Mutating a helical minibinder against a Kurthia DUF4352 protein

A loop histidine marked this site on the DUF4352 domain-containing protein from Kurthia, lying within reach of two helices of a 71-residue minibinder. The surrounding surface mixed phenylalanines, charged side chains and accessible backbone.

Target sequence: MKKAFYTLPITVLLLLTACSQTSVEKVSGEERSSSTKTDEAYQLGDTLKIDDVIVKITEAKQTDPIQFTKSKKGKIVTIDVDVRNNSKDSIFIDRHDFALVSKGEKAVGYHGYEELPLSEELNRGEQADGKLYFDVKPASSYKLVYKPNFTADQTEIHFDIPAPTSTASSE

Starting binder: SRNSPESLEFRREQKELEKERQILFRKAYAVAAEKGISEEIEELLEQLRDAGEGDAPVEVYREIIRKLEAL

Here is the predicted structure of the unmutated complex.
Amino acid sequence: MKKAFYTLPITVLLLLTACSQTSVEKVSGEERSSSTKTDEAYQLGDTLKIDDVIVKITEAKQTDPIQFTKSKKGKIVTIDVDVRNNSKDSIFIDRHDFALVSKGEKAVGYHGYEELPLSEELNRGEQADGKLYFDVKPASSYKLVYKPNFTADQTEIHFDIPAPTSTASSE
Amino acid sequence: SRNSPESLEFRREQKELEKERQILFRKAYAVAAEKGISEEIEELLEQLRDAGEGDAPVEVYREIIRKLEAL
Repeated sequence: MKKAFYTLPITVLLLLTACSQTSVEKVSGEERSSSTKTDEAYQLGDTLKIDDVIVKITEAKQTDPIQFTKSKKGKIVTIDVDVRNNSKDSIFIDRHDFALVSKGEKAVGYHGYEELPLSEELNRGEQADGKLYFDVKPASSYKLVYKPNFTADQTEIHFDIPAPTSTASSE
Repeated sequence: SRNSPESLEFRREQKELEKERQILFRKAYAVAAEKGISEEIEELLEQLRDAGEGDAPVEVYREIIRKLEAL
């Protein structure tokens, strides 16, 4: 009598993780690039297309603290952001998606200005502008780190921000 | 996914809490301005800034305001 070999079928269940690559491109001179994000930092004033979302960091200013709420780190940097949602999905853009860094040190948020920091839900075709408020050590430059919450992967985008000087305007 | 309806609803709720925190921030500064500068007031305002930095629950802000009002 020959022994029958039982070959157990090993069903390898391949869990296919849908990996979508986020597209980040600088929109300059009205031409588009299809390249993925590079390691180079973008600059203040650059317009980016992140998938179908358009983001521009328009301005960085030093602003005066309000009465009774001193800067902890020495300086308040206010950053202006413009966003347009050209995608077909609603997105959220929020101050918590941004960090300001110098020499490995993160700014803290500054609170108390009358205008609320950026926190907007944008339906398809909608746009907003808003402000980010950072309490930072004085430095020659900063890195603004943006981590959009609407991308399929953990996208991280860097902007070089020259240290702003004080402006006449505060509050 | 990262942009689900549940995620958007959570973020809407967080936006409303941020508005309330900002109202409470301004109330605390108004109370502090009425009381004037003291070491106790500066310490409570420092706690308020730490609460804002950490996105603390609104109950933390209300407690700080009660302490300011008691001075």

The binder's first helix ran from the target's Phe92 and nearby acidic residues, past that histidine, His111, to Phe68. Its second helix faced the target's Lys72. All structures and binding effects here were computed, and none was tested experimentally. Each mutant was built on and compared with the baseline, the best design up to that point. Residues cited with numbers up to 55 belong to the binder, and those from 66 upward to the target.

1. K19M, F25Y and E53Q together left predicted binding about the same, and the starting design remained the baseline. Tyr25 kept the packing against target His111 and added a hydrogen bond to its backbone and contact with Gly112. Gln53 traded a salt bridge to Lys72 for a hydrogen bond to the Gly109 backbone, while Met19 found no lasting partner. Gains and losses may have cancelled.

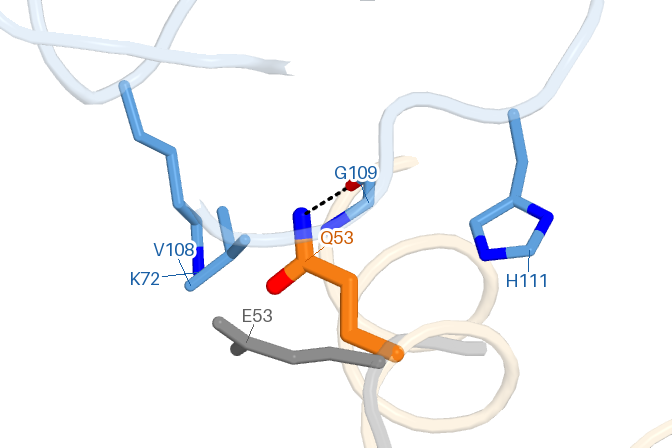
E53Q beside target Lys72, Val108, Gly109 and His111, with the old side chain gray, the new one orange and target residues blue. Each close-up shows one of several predicted models, with close polar atoms joined by dashes; a bond that most other predictions lack is treated as absent in the text.

2. K19R gave a poorer predicted binder and was dropped. Lysine and arginine alike only grazed target Leu116 from the first helix, so the contacts did not explain the loss.

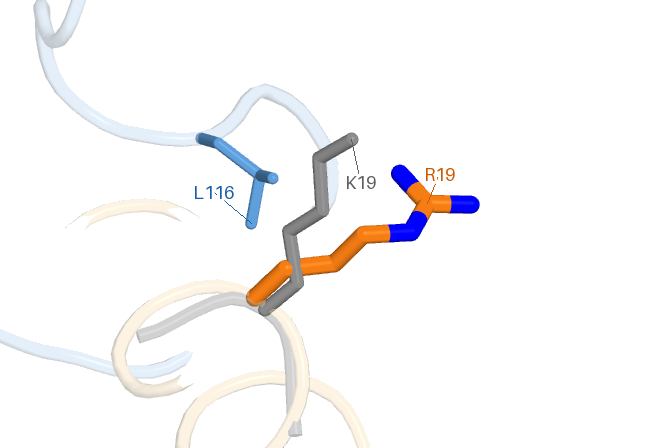
K19R beside target Leu116.

3. R2K, K15E and R49K were predicted to destabilize the complex severely, and the mutant could not be placed reliably. In the baseline, Arg2 hydrogen-bonded to the backbone of target Pro148 and Thr151, Lys15 paired with Glu120, and Arg49 lay against Thr69 and Lys72. Putting an acid opposite Glu120 was a plausible cause, but its effect could not be separated from the others.

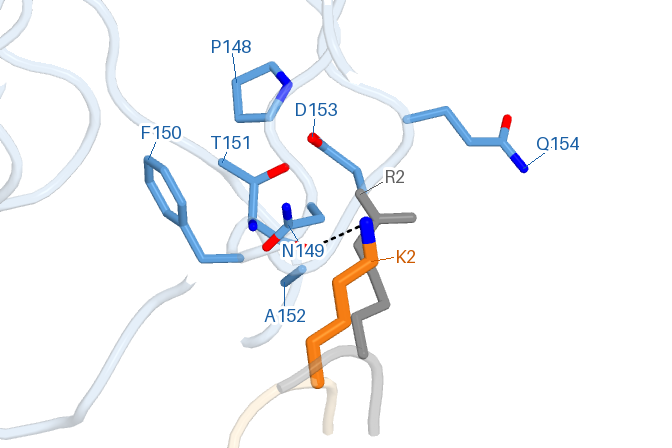
R2K beside the target loop from Pro148 to Gln154.

4. For R12K, F25Y and E53D, the predicted effect was negative. Lys12 preserved the salt bridge to target Glu121 without arginine's packing, and Tyr25 rested on His111 and Gly112. Asp53 still touched Val108 but lost the bridge to Lys72. The shorter side chains may have cost more than was recovered by Arg49, whose new contacts included a salt bridge to target Asp135.

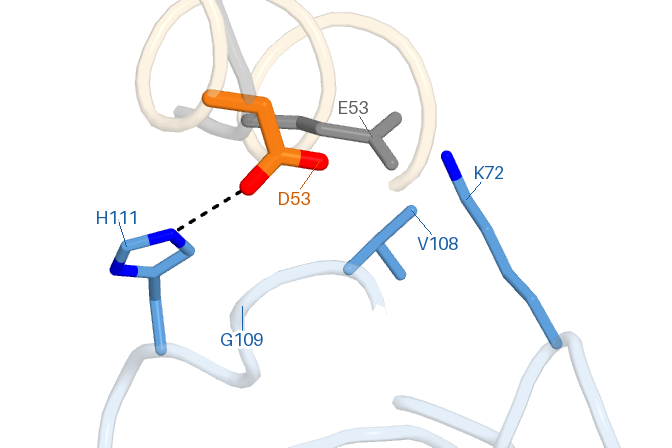
E53D with target Lys72, Val108, Gly109 and His111.

5. K15L made no appreciable difference to the prediction and was not retained. Leucine gave up the salt bridge to target Glu120 and the hydrogen bond to the Ser119 backbone, but packed against those residues, Phe92 and Glu121. Nonpolar contact could apparently stand in for lysine's polar interactions on this part of the first helix.

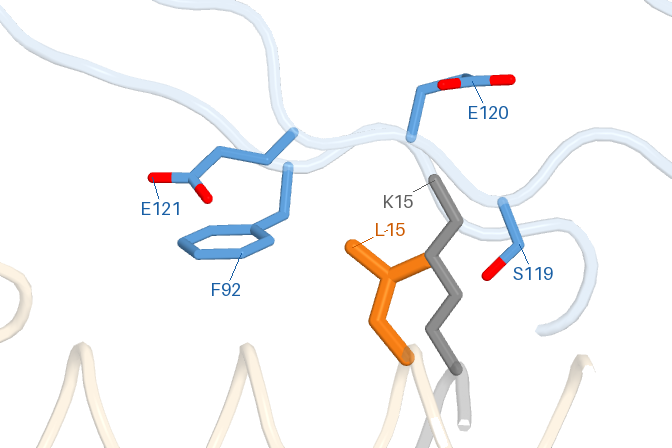
K15L with target Phe92, Ser119, Glu120 and Glu121.

6. With N3G, the design was less likely to bind, by the model. Asn3, in the N-terminal loop, had hydrogen-bonded to the backbone of target Ser90 and leaned on Phe150. Glycine removed that side chain and probably loosened the loop, although the mutant's position on the target was too uncertain to show this.

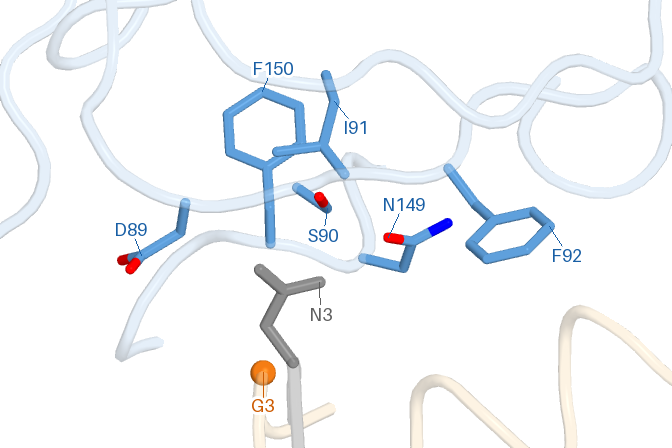
N3G near target Ser90, Phe92 and Phe150.

7. R2M, R11E and G52S produced a far poorer predicted binder, with no dependable binding geometry. Arg11 had lain against target Phe92 and paired with Asp97, so glutamate there may have been repelled. Methionine also lacked Arg2's hydrogen-bonding groups, and serine added bulk where the Gly52 backbone met target His111. Any of these could have contributed.

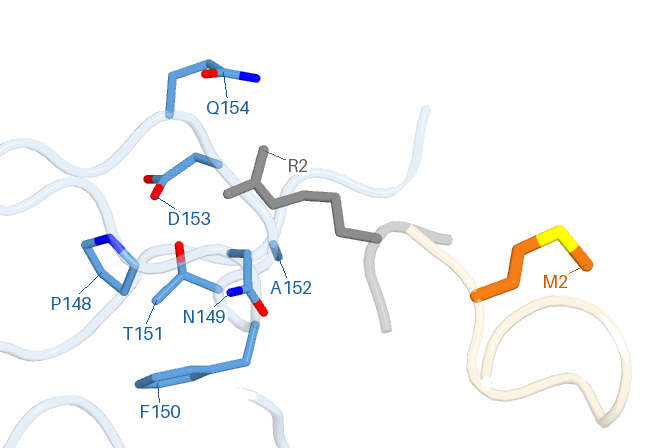
R2M, laid onto the earlier design's pose, beside target Pro148 to Gln154.

8. E18D was predicted to stabilize the complex and became the baseline. Aspartate kept the salt bridge from the first helix to target Arg95 with one methylene fewer. Elsewhere, Arg11 gained a bridge to target Asp94, and Gln22 a hydrogen bond to the Glu114 backbone. The shorter acid may have let the helix settle more favorably, even though binder Arg21 now approached the like charge of Arg95.

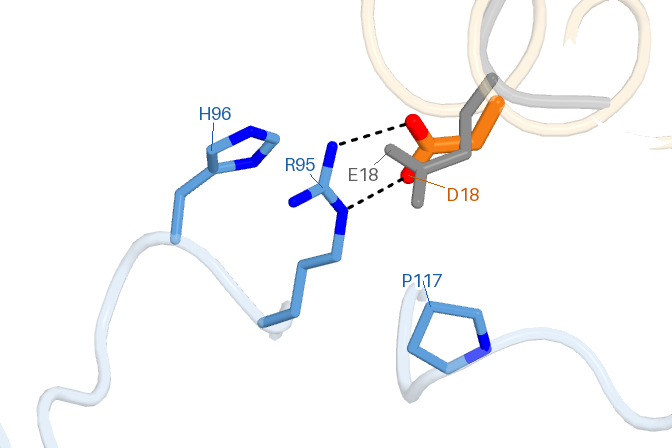
E18D with target Arg95, His96 and Pro117.

9. E46D, R49Q and G52A, all in the second helix, had a positive predicted effect and were carried forward. Asp46 touched target Lys72, whereas Glu46 had no persistent contact in the preceding baseline. Gln49 stayed on Thr69 but shifted from Lys70 and Lys72 to His111, hydrogen-bonding to its backbone, and Ala52 packed against the same histidine. The added methyl group, or less positive charge near Lys72, could have helped, but neither was tested alone.

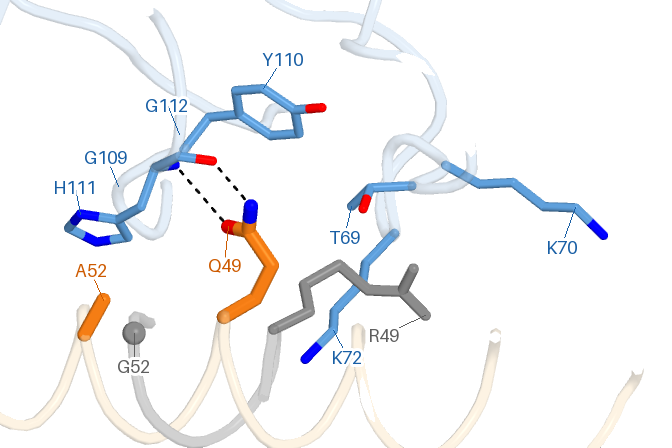
R49Q and G52A with target Thr69, Lys70, Lys72 and His111.

10. Q22F, Q49R and A52G made binding less likely, by the model, and were discarded. Phe22 replaced hydrogen bonds to the backbone of target Tyr113 and Glu114 with broader packing on Arg95, His111, Leu116 and Pro117. The restored Arg49 brought its charge close to Lys72, and Gly52 kept only a glancing contact with His111.

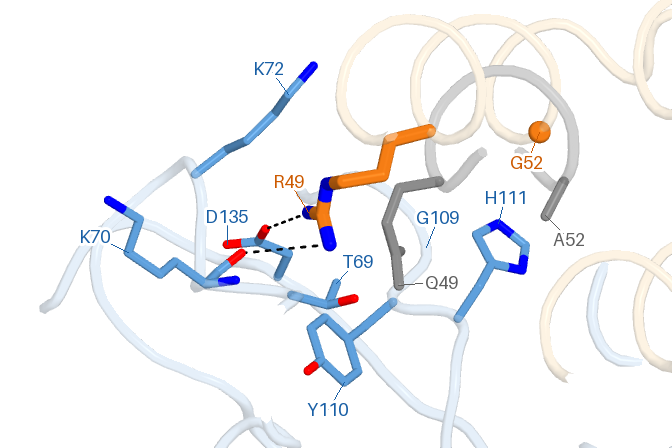
Q49R and A52G with target Lys70, Lys72, His111 and Asp135.

11. Q22F alone was essentially neutral in the prediction, so the baseline kept Gln22. The ring made the same exchange of hydrogen bonds for packing, apparently at little net cost. This pointed to the reversions at 49 and 52 as the source of the previous mutant's loss, without distinguishing between them.

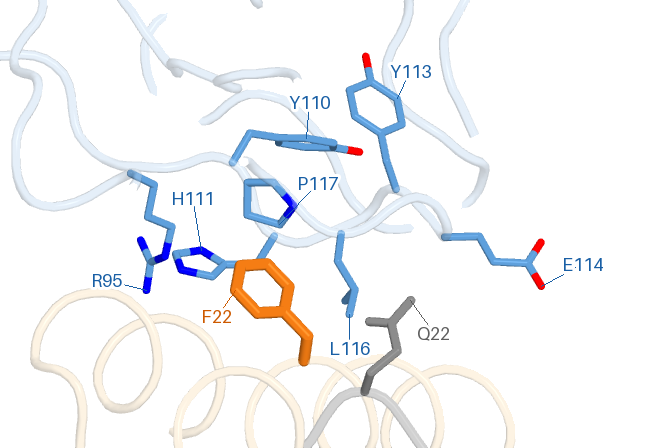
Q22F among target Arg95, His111, Leu116 and Pro117.

12. The combination of N3F, L8I and R11L was predicted to destabilize the complex. Phe3 lost the hydrogen bond to target Ser90, and Ile8 merely brushed the surface where leucine had packed on Ile91 and Phe92. Leu11 still met Phe92 but could not pair with Asp94 or Asp97. Despite its aromatic residues, this end of the site seemed to need polar partners too.

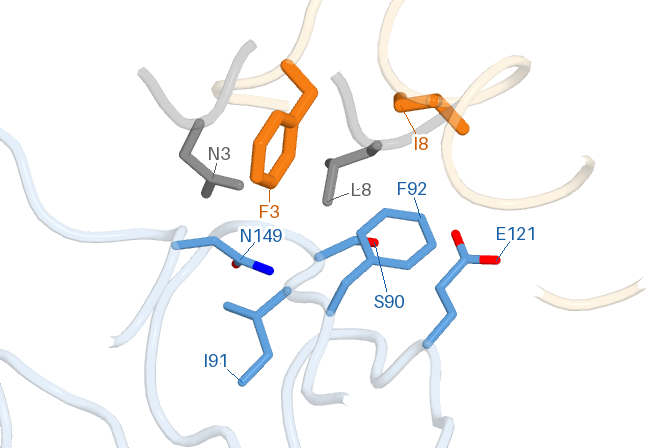
N3F and L8I near target Ser90, Ile91 and Phe92, with the old binder laid onto the new pose.

13. I23K yielded neither a better nor a poorer predicted binder and was not adopted. Neither side chain engaged the target consistently, which probably explained why this first-helix position tolerated a charge.

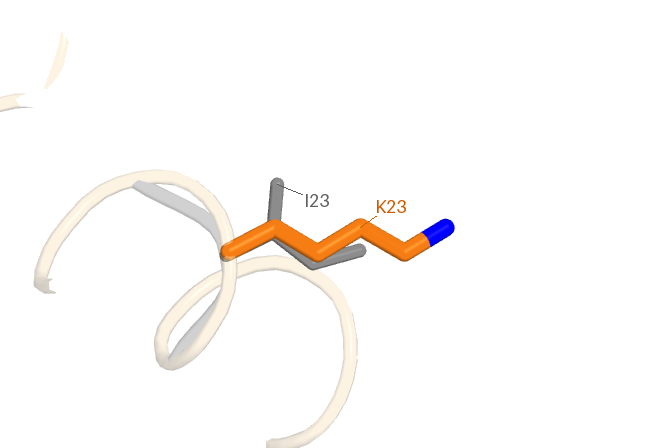
I23K, with no target residue near enough to draw.

14. The predicted effect of R2V, D46L and D50E was negative. Leu46 touched target Lys72 as aspartate had, but Glu50 lost the salt bridge to it despite keeping the charge. Val2, like Arg2 in this baseline, made only faint contact around Asn149, while neighboring Asn3 let go of target Ser90 and Phe150. Either end of the interface could have been responsible.

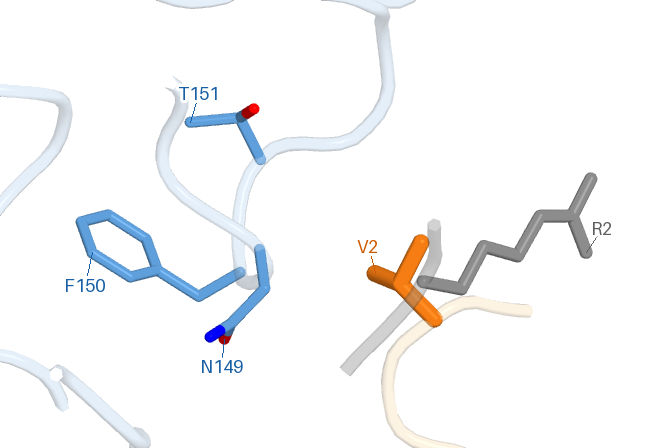
R2V with target Asn149, Phe150 and Thr151.

15. R11V left the design much less likely to bind, by the model. Valine retained contact with target Phe92 but lost Asn149 and the salt bridges to Asp94 and Asp97. Binder Asn3 and Leu8 shed contacts as well, suggesting that the long, charged arginine anchored the whole N-terminal end.

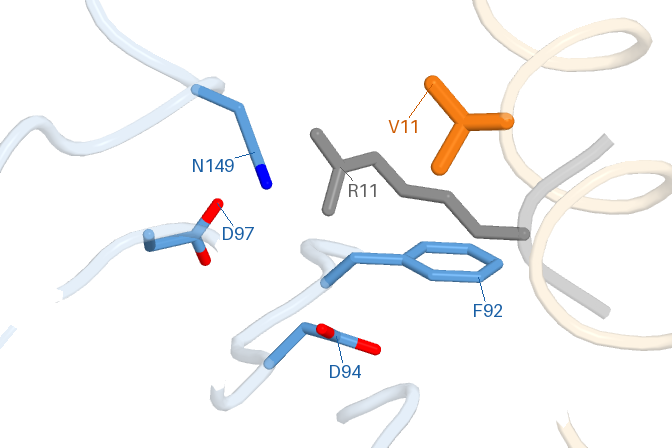
R11V with target Phe92, Asp94, Asp97 and Asn149.

16. Y29L gave a better predicted binder, which took over as the baseline. Tyrosine had packed on target Ile66 and Thr69 and hydrogen-bonded to the latter, whereas leucine only skimmed that loop. However, Phe25 now reached Thr69, and Gln49 moved from His111 to Lys72 and the Lys70 backbone. Removing the ring from the first helix may have let its neighbors fit better, since leucine's own contacts did not account for the gain.

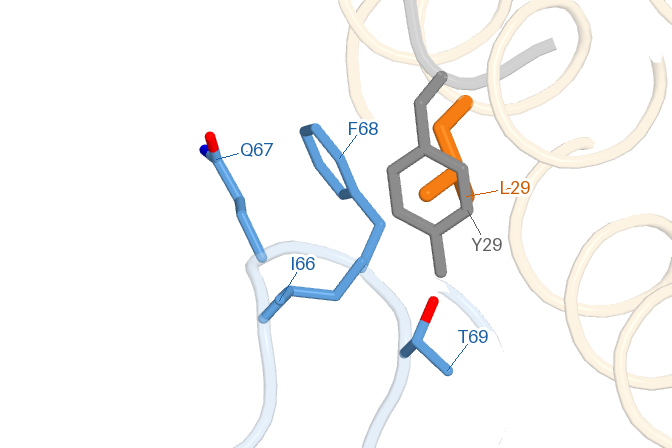
Y29L beside target Ile66, Gln67, Phe68 and Thr69.

17. After I37A, predicted binding was about unchanged, and the baseline stood. Alanine lost the contact that Ile37, in the loop between the helices, had made with target Phe68. That contact seemed dispensable, perhaps because binder Ala33 and Leu45 also met the ring.

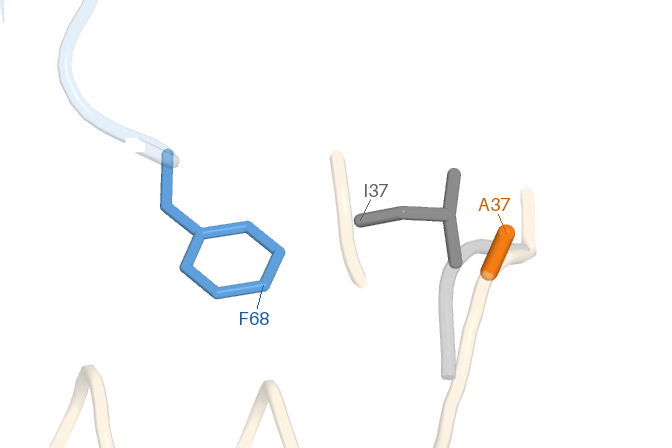
I37A beside target Phe68.

18. Q49N was predicted to destabilize the complex and was rejected. Glutamine had packed on target Thr69 and Lys72 and hydrogen-bonded to the Lys70 backbone, while asparagine scarcely reached the loop. The Ala52 backbone also lost its hydrogen bond to His111, and Glu53 its bridge to Lys72. The amide apparently needed glutamine's extra length.

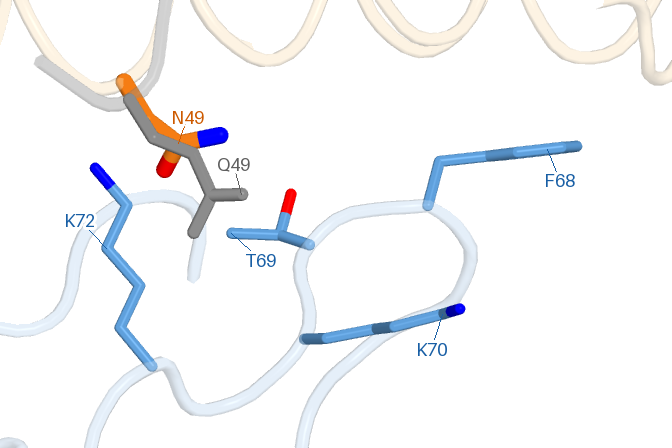
Q49N with target Phe68, Thr69, Lys70 and Lys72.

The best design was mutant 16, which carried E18D, Y29L, E46D, R49Q and G52A. It was a far better predicted binder than the start, with a confidently modeled interface.

Final binder: SRNSPESLEFRREQKELDKERQILFRKALAVAAEKGISEEIEELLDQLQDAAEGDAPVEVYREIIRKLEAL

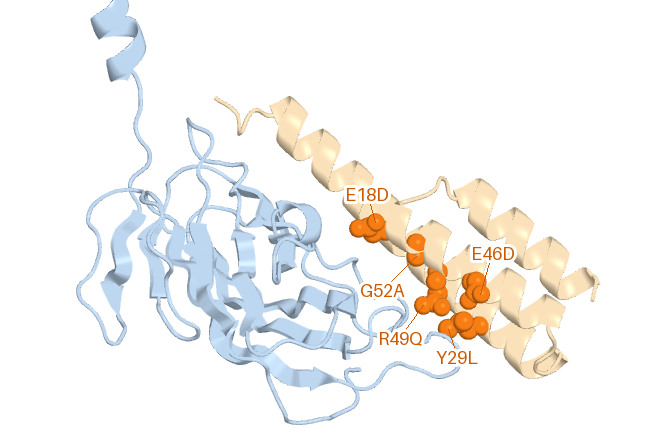
The final complex, with the target pale blue, the binder pale orange and side chains that differ from the start as orange spheres.

At the N-terminal end, the predictions favored arginine at binder position 11, lying on target Phe92 and pairing with Asp97, and asparagine at 3 to reach the Ser90 backbone. Arg2, Leu8 and Arg12 added contacts but were never changed alone. Along the first helix, aspartate was preferred to glutamate at 18, opposite target Arg95, and leucine to tyrosine at 29, while an aromatic ring at 25 covered His111. Positions 15 and 22 accepted either polar bonding or nonpolar packing, and 23 and 37 tolerated the mutations tried.

On the second helix, the favored arrangement combined glutamine at 49, alanine at 52 against target His111, and Asp50 and Glu53 paired with Lys72, though most of that evidence came from combined mutations. The predictions argued against valine at 11, glycine at 3, arginine at 19 and asparagine at 49, and more tentatively against acids at 11 or 15, where they would face the target's own carboxylates.